Student: A leucine on a helix of this bacterial ferredoxin offers an antibody a greasy foothold among charged neighbors. Here are the sequences.

Target ferredoxin: MSYFQHHVFFCLNQRDKGESCCANLGAEAAFDHMKSRVKALKLNKNHEVRINRAGCLDRCELGPVMVVYPETIWYQFVDNDDIDEIIESHLVNGKPVERLMV

Starting antibody Fv: VH: QVQLQQSGPRLVRPSQTLSLTCAISGDSSSSSVDVLSWIRQSPSRGLEWLGRTGSKNTRFDDYAVSVKSRITVNPDTSRNQFTLQLNSVTPEDTALYYCARPDLEILDSPHTFDYWGQGTLVTVSS VL: QSALTQPASVSGSPGQSITISCTGTSSNGRYLNLVSWYQQHPDKAPKVLLYEVSKRLSGVSSRFSGSKSGNTASLTISGLQAEDQADYHCSSIAKPTEVVFGGGTKLTVL

Structure prediction before any mutation:
Amino acid sequence: MSYFQHHVFFCLNQRDKGESCCANLGAEAAFDHMKSRVKALKLNKNHEVRINRAGCLDRCELGPVMVVYPETIWYQFVDNDDIDEIIESHLVNGKPVERLMV
Amino acid sequence: QVQLQQSGPRLVRPSQTLSLTCAISGDSSSSSVDVLSWIRQSPSRGLEWLGRTGSKNTRFDDYAVSVKSRITVNPDTSRNQFTLQLNSVTPEDTALYYCARPDLEILDSPHTFDYWGQGTLVTVSS
Amino acid sequence: QSALTQPASVSGSPGQSITISCTGTSSNGRYLNLVSWYQQHPDKAPKVLLYEVSKRLSGVSSRFSGSKSGNTASLTISGLQAEDQADYHCSSIAKPTEVVFGGGTKLTVL
Repeated sequence: MSYFQHHVFFCLNQRDKGESCCANLGAEAAFDHMKSRVKALKLNKNHEVRINRAGCLDRCELGPVMVVYPETIWYQFVDNDDIDEIIESHLVNGKPVERLMV
Repeated sequence: QVQLQQSGPRLVRPSQTLSLTCAISGDSSSSSVDVLSWIRQSPSRGLEWLGRTGSKNTRFDDYAVSVKSRITVNPDTSRNQFTLQLNSVTPEDTALYYCARPDLEILDSPHTFDYWGQGTLVTVSS
Repeated sequence: QSALTQPASVSGSPGQSITISCTGTSSNGRYLNLVSWYQQHPDKAPKVLLYEVSKRLSGVSSRFSGSKSGNTASLTISGLQAEDQADYHCSSIAKPTEVVFGGGTKLTVL
């Protein structure tokens, strides 16, 4: 049972030595964009959508990644258009974005 | 206290670019100018939201599907102004054009417009 | 093809209450919690009355109230007055990146 209808975790694990990680691949900007858009739509209220930073999610080789609970759907993303598609299709309409799933 | 003053031509010929400017005054907060929309009104279509832009860390450049291929909304933060450019106009673009914005400190709602410009009637005609 | 449907006109007599509806589709009805209502007198820009269904701006009369049920939001004007004669518009979201307005309702005070 999930406290939020959709709980999104961004992998923001950061490494200093040129190792592949989600933070080095633009995950911070994507997190900021998703959080801002979710807030603008008032989806962050009534336990509907929560967007959190996380450290290593043990899948950094795929980065940048996020995971959505309770569905346990993992997404790769490249840009803010991908983020907006996830918001519209999955977080608002309940339809996971299959092309971005990993 | 915030006022939106519009300027631009009132007659545009078909196939040309419609260009309008919205100047914002009375706003001393840098955060309150982050989002502005353009909205037009015609007898046949009523109020029609065209697009918006913002300027903070997470800029929303959003455009209505009906005009997305022809429209640009640009901030000019140095002049506290926003411009609308609508390319390749036809007589169906004849409308009363408004700029509009929320007061995010009062409304906490970027989708509600409590400040409106005076409107600019633009006629697209040969 | 407005995503929000309003009646073209409504009428009422002074002192009565009237209700103006704003109906979304099954897909965009999710966003009606963000509905706003605007009053527009002739030759004037729209003036926002309500936002987020029922929140009233400071200075807006308590005669204006809002509600939502299912895919329909409603503006109710109680104690109708002559100066309430105007066009009324609802607005909401069609998708995260797009704001939409209803077709508008002309209110006539008889």

How do they meet?

Tutor: Every structure and outcome here is a computed prediction, with no assay behind it. Numbering is sequential along each chain, and HC and LC mark the antibody's heavy and light chains. Your leucine, target Leu41, lies against LC Leu34 and LC Pro96. HC Phe60 covers target Ser36, Arg37 and Ala40, while antibody carboxylates pair with target Arg37 and Lys42. Each candidate is compared with the incumbent, the best design so far.

Student: LC Thr97, in CDR-L3, rests on target Asp84. Does changing threonine 97 to asparagine make the binder less sticky?

Tutor: Yes, it is predicted to be less sticky, so the starting design stays. No reliable pose emerges, leaving the cause uncertain, though threonine's compact, branched shape may suit this spot.

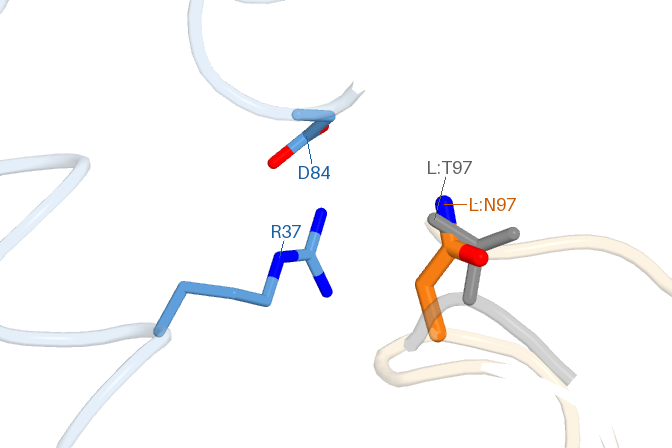
LC threonine 97 to asparagine, overlaid on the incumbent's pose, with the old side chain gray, the new one orange and target Arg37 and Asp84 blue. Each close-up shows one of several predicted models, with close polar atoms joined by dashes; some don't hold up in repeat predictions, and the text doesn't count them.

Student: HC Leu107, in CDR-H3, has no stable target contact. If we change leucine 107 to aspartate, which way does binding move?

Tutor: Upward, the prediction says, and this candidate becomes the incumbent. The aspartate has no regular partner either. Elsewhere, LC Tyr31 and LC Ile93 settle onto target Leu41, and HC His111 loses its hydrogen bond to the backbone of target Ala40. The benefit may be indirect.

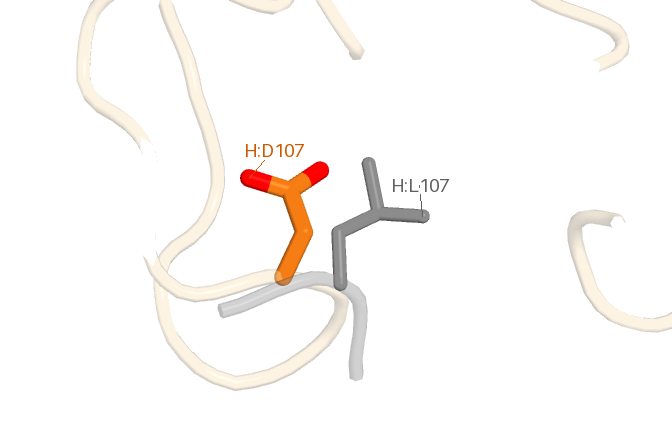
HC leucine 107 to aspartate, with no target residue near enough to draw.

Student: LC Ile93, in CDR-L3, now touches target Leu41. Does isoleucine 93 to leucine leave binding intact?

Tutor: Yes, and predicted binding improves, so the substitution is carried forward. The leucine only grazes target Leu41, while LC Lys95 gains contact with target Glu88. Perhaps the different branching lets the loop sit better.

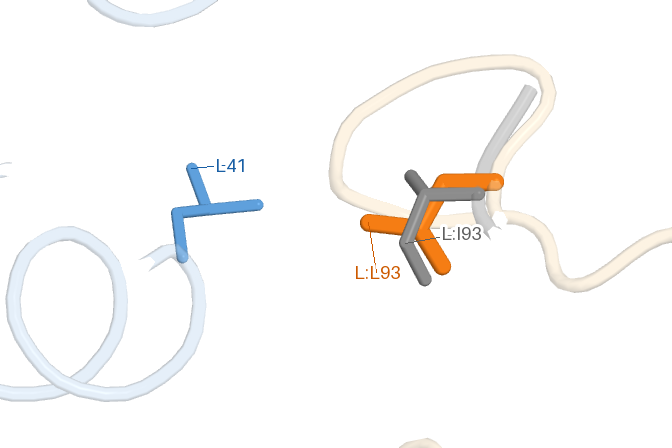
LC isoleucine 93 to leucine, beside target Leu41.

Student: LC Leu34, in CDR-L1, lies against target Leu41 and Lys42. Is the binder less sticky with leucine 34 to proline?

Tutor: Yes, far less by prediction, and leucine stays. The candidate cannot be placed with confidence. Proline has less reach and constrains the backbone, so it could both uncover the target's leucine and distort the loop.

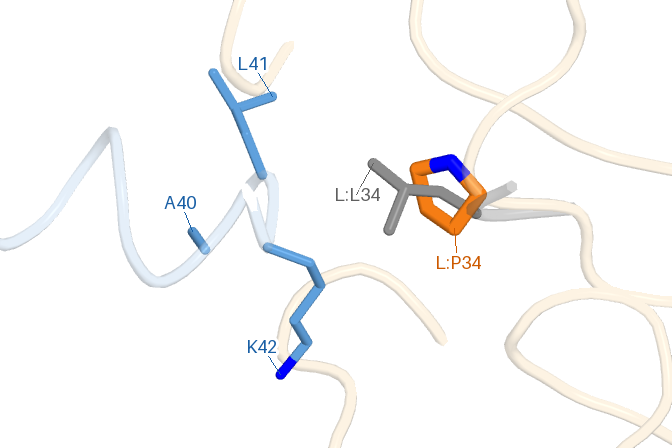
LC leucine 34 to proline, overlaid on the incumbent's pose, with target Ala40, Leu41 and Lys42.

Student: HC Gly54, in CDR-H2, makes no lasting target contact. Where would glycine 54 to tyrosine send binding?

Tutor: Steeply downward in the model, so glycine remains. Tyrosine finds no steady partner, and the contacts don't explain the drop. The loop may need glycine's small size or backbone freedom.

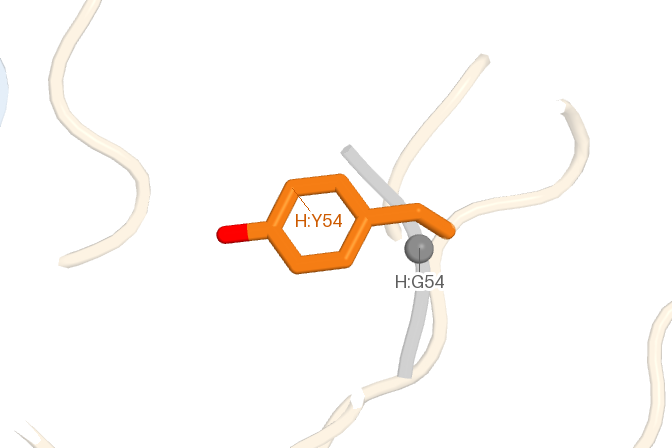
HC glycine 54 to tyrosine, with no target residue in drawing range.

Student: LC Tyr31, in CDR-L1, leans on target Val92. Does binding survive tyrosine 31 to phenylalanine unharmed?

Tutor: No, predicted binding is badly impaired, and the incumbent stands. There is no trustworthy pose to inspect. Only the hydroxyl is removed, which suggests that it has an important polar role.

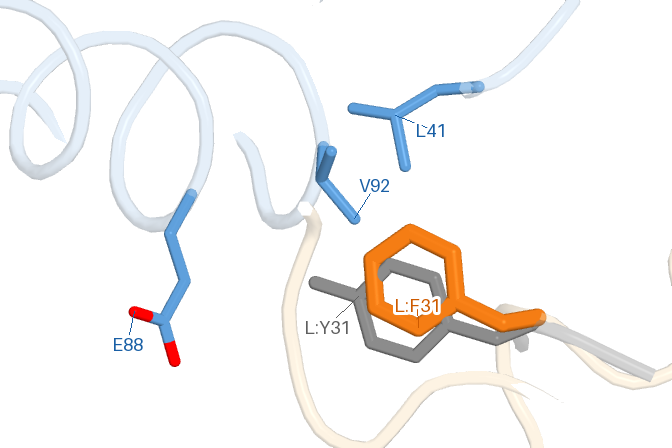
LC tyrosine 31 to phenylalanine, overlaid on the incumbent's pose, with target Leu41, Glu88 and Val92.

Student: Next door, LC Arg30 touches target Val92 and Asn93, hydrogen bonding to the valine's backbone and to the asparagine. Does arginine 30 to valine loosen the grip?

Tutor: Yes, the computed grip is much weaker, so arginine is kept. The pose is uncertain, but valine's short, nonpolar side chain cannot make those hydrogen bonds, a plausible cause.

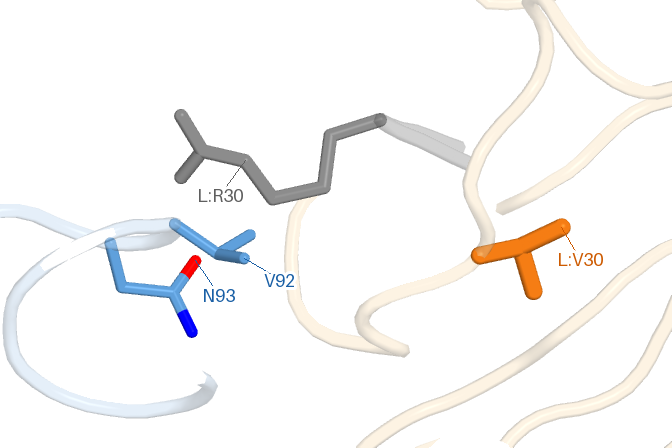
LC arginine 30 to valine, overlaid on the incumbent's pose, with target Val92 and Asn93.

Student: LC Pro96, in CDR-L3, currently contacts target Arg37, Leu41 and Glu88. Suppose the incumbent acquires proline 96 to isoleucine: which direction does binding take?

Tutor: Upward, as modelled, giving a new incumbent. Isoleucine nestles against target Leu41, Asp84, Ile87 and Glu88, and its backbone hydrogen bonds to that glutamate. LC Tyr31 also bonds to the glutamate, while LC Lys95 leaves it and LC Lys55 nears the like-charged target Lys45. The gain probably reflects isoleucine's particular shape, perhaps helped by the backbone NH that proline lacks.

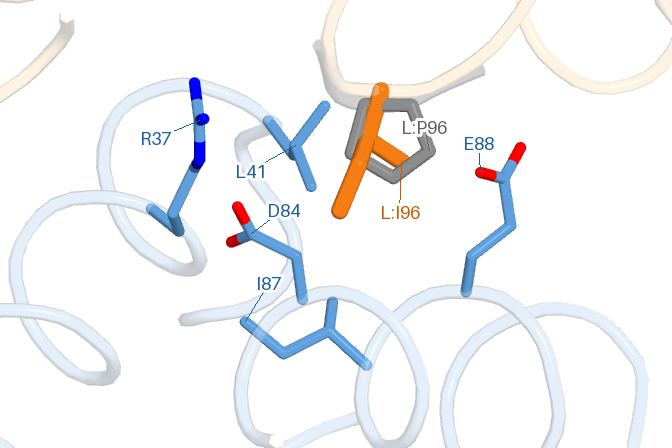
LC proline 96 to isoleucine, among target Arg37, Leu41, Asp84, Ile87 and Glu88.

Student: LC Thr97 still rests on target Asp84. Does threonine 97 to lysine preserve binding?

Tutor: No, it impairs predicted binding and is set aside. Lysine keeps that contact and forms salt bridges with target Asp81 and Asp84. Exposed charge pairs may not repay the cost of shedding water and restraining a long side chain.

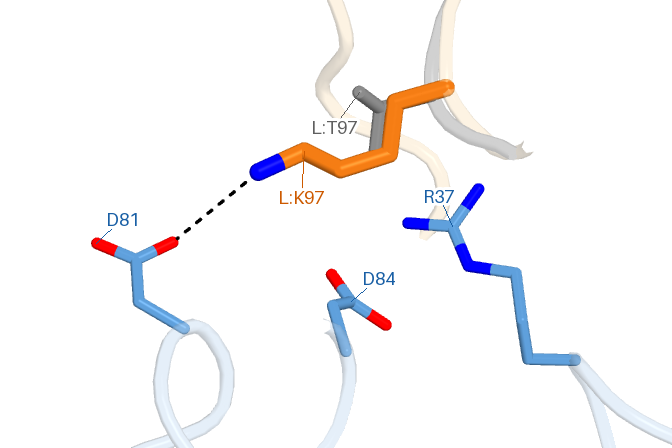
LC threonine 97 to lysine, with target Arg37, Asp81 and Asp84.

Student: HC Arg59, in CDR-H2, hydrogen bonds through its backbone to target His33. Does arginine 59 to tyrosine cost any stickiness?

Tutor: No, the candidate is predicted to be about equally sticky, so the incumbent holds. Tyrosine merely brushes the histidine, suggesting that the hydrogen bond contributes little.

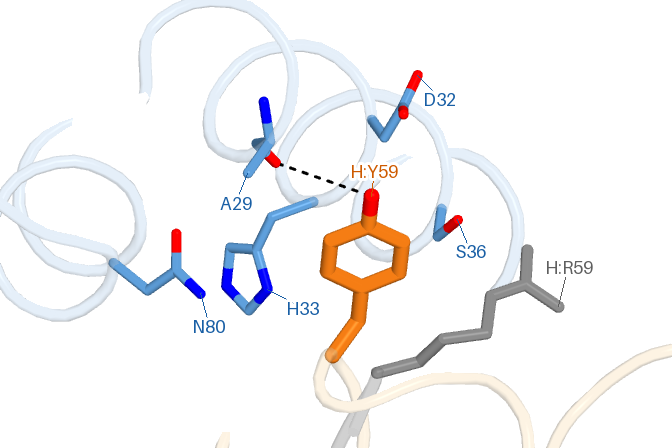
HC arginine 59 to tyrosine, near target Asp32, His33 and Ser36.

Student: Back at LC Thr97, against target Asp84, which way would threonine 97 to leucine move binding?

Tutor: Far downward, by prediction, with no dependable pose, and threonine stays. Asparagine, lysine and leucine differ chemically, yet all are larger and lack threonine's hydroxyl and branching near the backbone. Any of those features could matter.

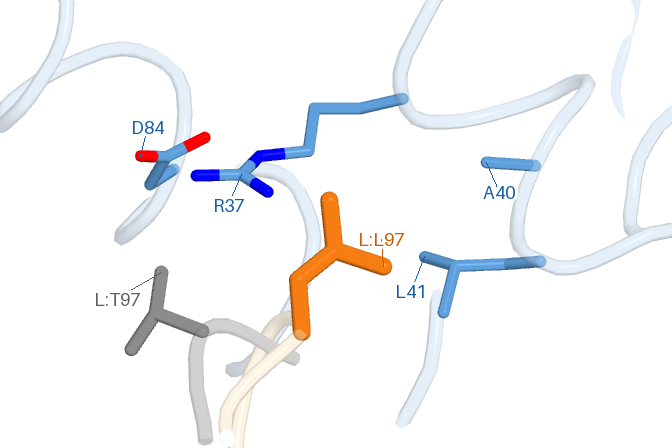
LC threonine 97 to leucine, overlaid on the incumbent's pose, with target Arg37, Ala40, Leu41 and Asp84.

Student: HC Asp107 has no consistent target partner. Does aspartate 107 to isoleucine leave binding intact?

Tutor: Yes, computed binding is essentially untouched, and aspartate is retained. Isoleucine just skims target Lys42. Since a nonpolar residue serves about as well, negative charge probably doesn't explain the earlier gain over leucine.

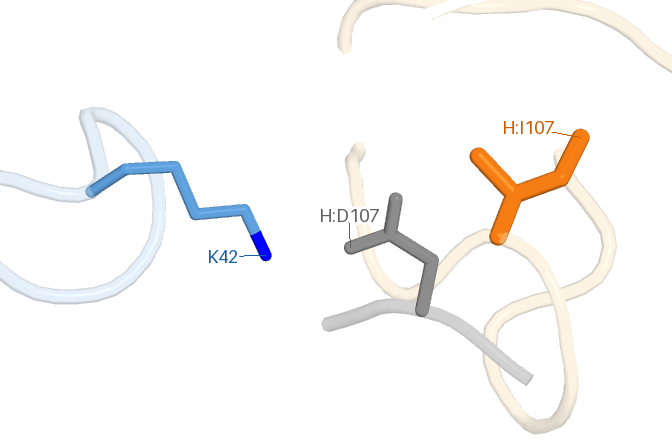
HC aspartate 107 to isoleucine, near target Lys42.

Student: HC Phe60, in CDR-H2, covers target Ser36, Arg37 and Ala40. With phenylalanine 60 to aspartate, is the binder less sticky?

Tutor: Yes, it is expected to be far less sticky, so the ring stays. Aspartate manages only a glancing touch on target His33. This stretch of helix seems to need a broad packing surface, which a small carboxylate cannot supply even with an arginine nearby.

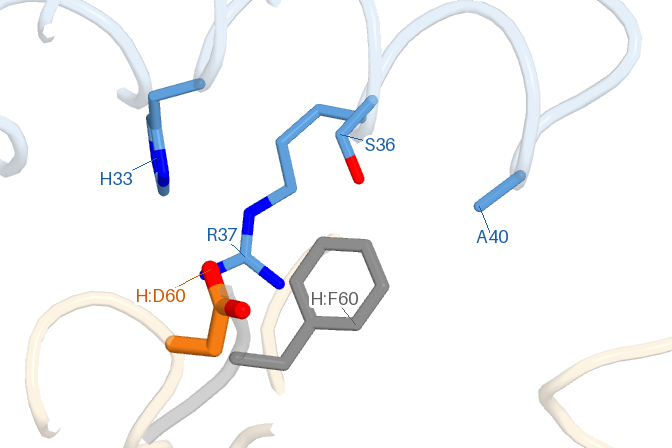
HC phenylalanine 60 to aspartate, with target His33, Ser36, Arg37 and Ala40.

Student: LC Ile96 contacts target Leu41, Asp84, Ile87 and Glu88, with its backbone bonded to the glutamate. Where does isoleucine 96 to leucine take binding?

Tutor: Sharply downward in the prediction, so isoleucine remains. Yet leucine keeps all those interactions and adds target Arg37. LC Tyr31 also reaches target Leu41, and LC Lys55 no longer crowds target Lys45. The contacts don't account for the loss, though the shifted branch might introduce strain.

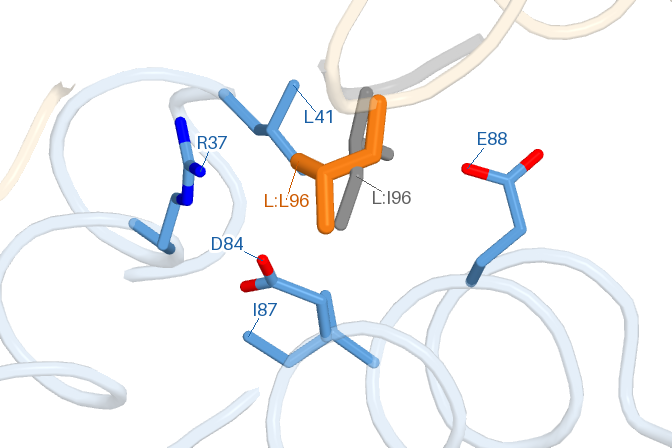
LC isoleucine 96 to leucine, among target Arg37, Leu41, Asp84, Ile87 and Glu88.

Student: HC Asp108, in CDR-H3, now lies against target Lys39 in a salt bridge. Does binding hold up with aspartate 108 to glycine?

Tutor: Yes, modelled binding hardly changes, and the incumbent stays. Glycine has no stable contact, but HC Phe60 picks up target His33, and LC Lys55 is no longer close to target Lys45. Those shifts may compensate, or the bridge may be worth little.

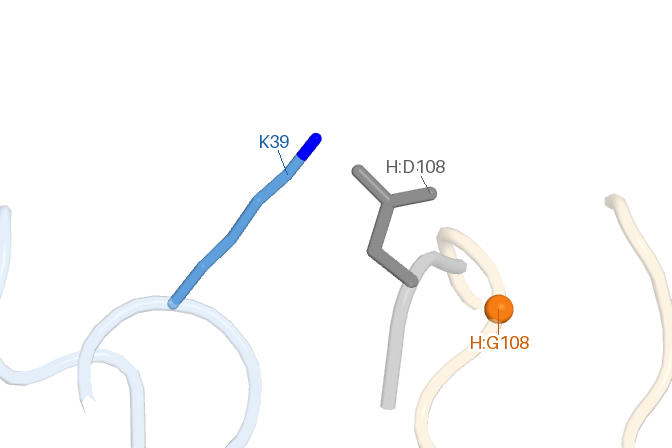
HC aspartate 108 to glycine, beside target Lys39.

Student: Its neighbor HC Ser109 lightly brushes target Ala40 and Lys42. Does serine 109 to lysine reduce stickiness?

Tutor: No, predicted stickiness is about equal, and serine is kept. Lysine holds no target contact and may simply point into solvent.

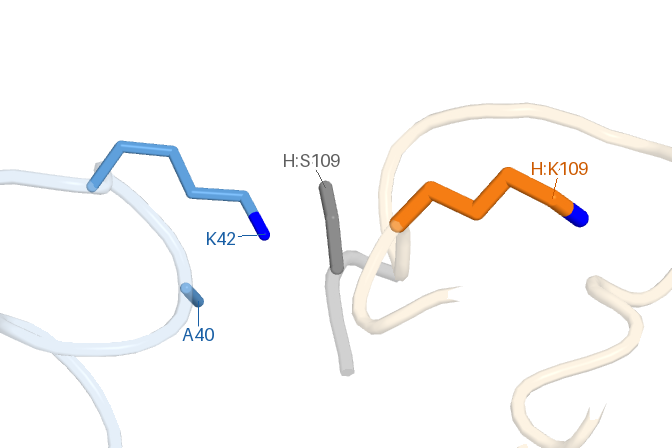
HC serine 109 to lysine, with target Ala40 and Lys42.

Student: LC Ser54, in CDR-L2, has no persistent target contact. Which way would serine 54 to asparagine shift binding?

Tutor: Probably nowhere; the prediction stays flat and the incumbent is unchanged. Asparagine doesn't engage the target either, which likely explains the tolerance.

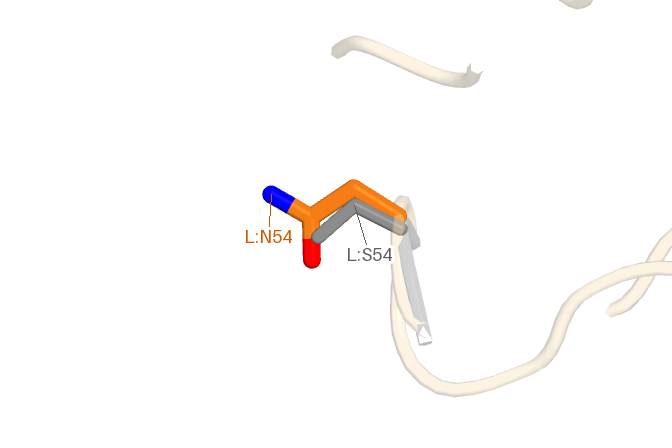
LC serine 54 to asparagine, with no target residue close enough to show.

Student: Returning to HC Ser109 and its faint touch on target Ala40 and Lys42, does serine 109 to tyrosine leave binding intact?

Tutor: Yes, predicted binding is much the same, so the substitution is not adopted. The ring does lie against target Lys42, but extra contact there apparently adds little.

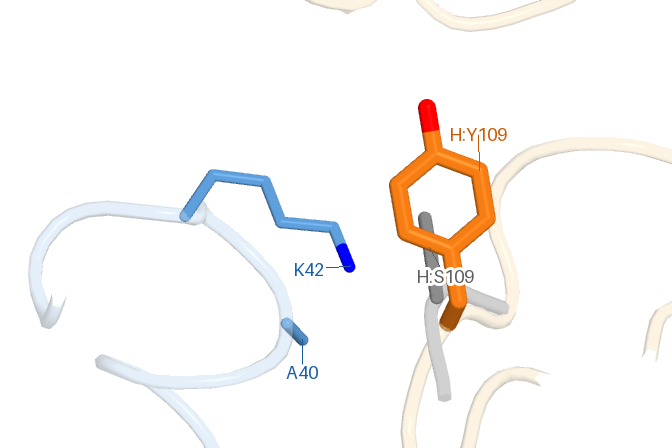
HC serine 109 to tyrosine, with target Ala40 and Lys42.

Student: Which design is best overall?

Tutor: The one combining HC leucine 107 to aspartate, LC isoleucine 93 to leucine and LC proline 96 to isoleucine. It is predicted to bind far better than the start, with a confidently modelled interface.

Its sequence: VH: QVQLQQSGPRLVRPSQTLSLTCAISGDSSSSSVDVLSWIRQSPSRGLEWLGRTGSKNTRFDDYAVSVKSRITVNPDTSRNQFTLQLNSVTPEDTALYYCARPDLEIDDSPHTFDYWGQGTLVTVSS VL: QSALTQPASVSGSPGQSITISCTGTSSNGRYLNLVSWYQQHPDKAPKVLLYEVSKRLSGVSSRFSGSKSGNTASLTISGLQAEDQADYHCSSLAKITEVVFGGGTKLTVL

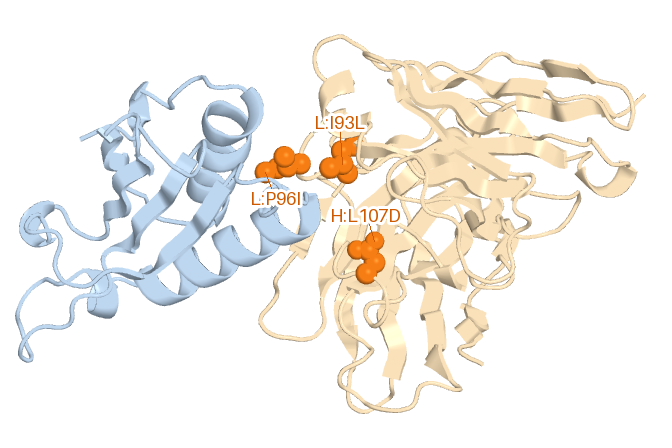
The whole final complex, with the target pale blue, the binder pale orange and side chains that differ from the start as orange spheres.

Student: So what does this target want from a binder?

Tutor: The predictions favor well-fitted nonpolar side chains on its helices: HC Phe60 across target Ser36, Arg37 and Ala40, LC Leu34 on target Leu41 and Lys42, and LC Ile96 against target Leu41 and Ile87. Around these they favor hydrogen bond donors, with LC Tyr31 reaching target Glu88 and LC Arg30 holding target Val92 and Asn93, plus compact LC Thr97 at target Asp84. Salt bridges from HC Asp62 to target Arg37 and LC Glu52 to target Lys42 persist, though no candidate tests them.

At the margins, they prefer leucine at LC 93 and aspartate or isoleucine at HC 107, while HC 59, 108 and 109 and LC 54 tolerate the substitutions tried. They disfavor bulk at HC Gly54, larger residues at LC 97, proline at LC 34, leucine at LC 96, and stripping away the HC 60 ring or the CDR-L1 donors. Here, a side chain's exact shape appears to matter more than an added contact or salt bridge.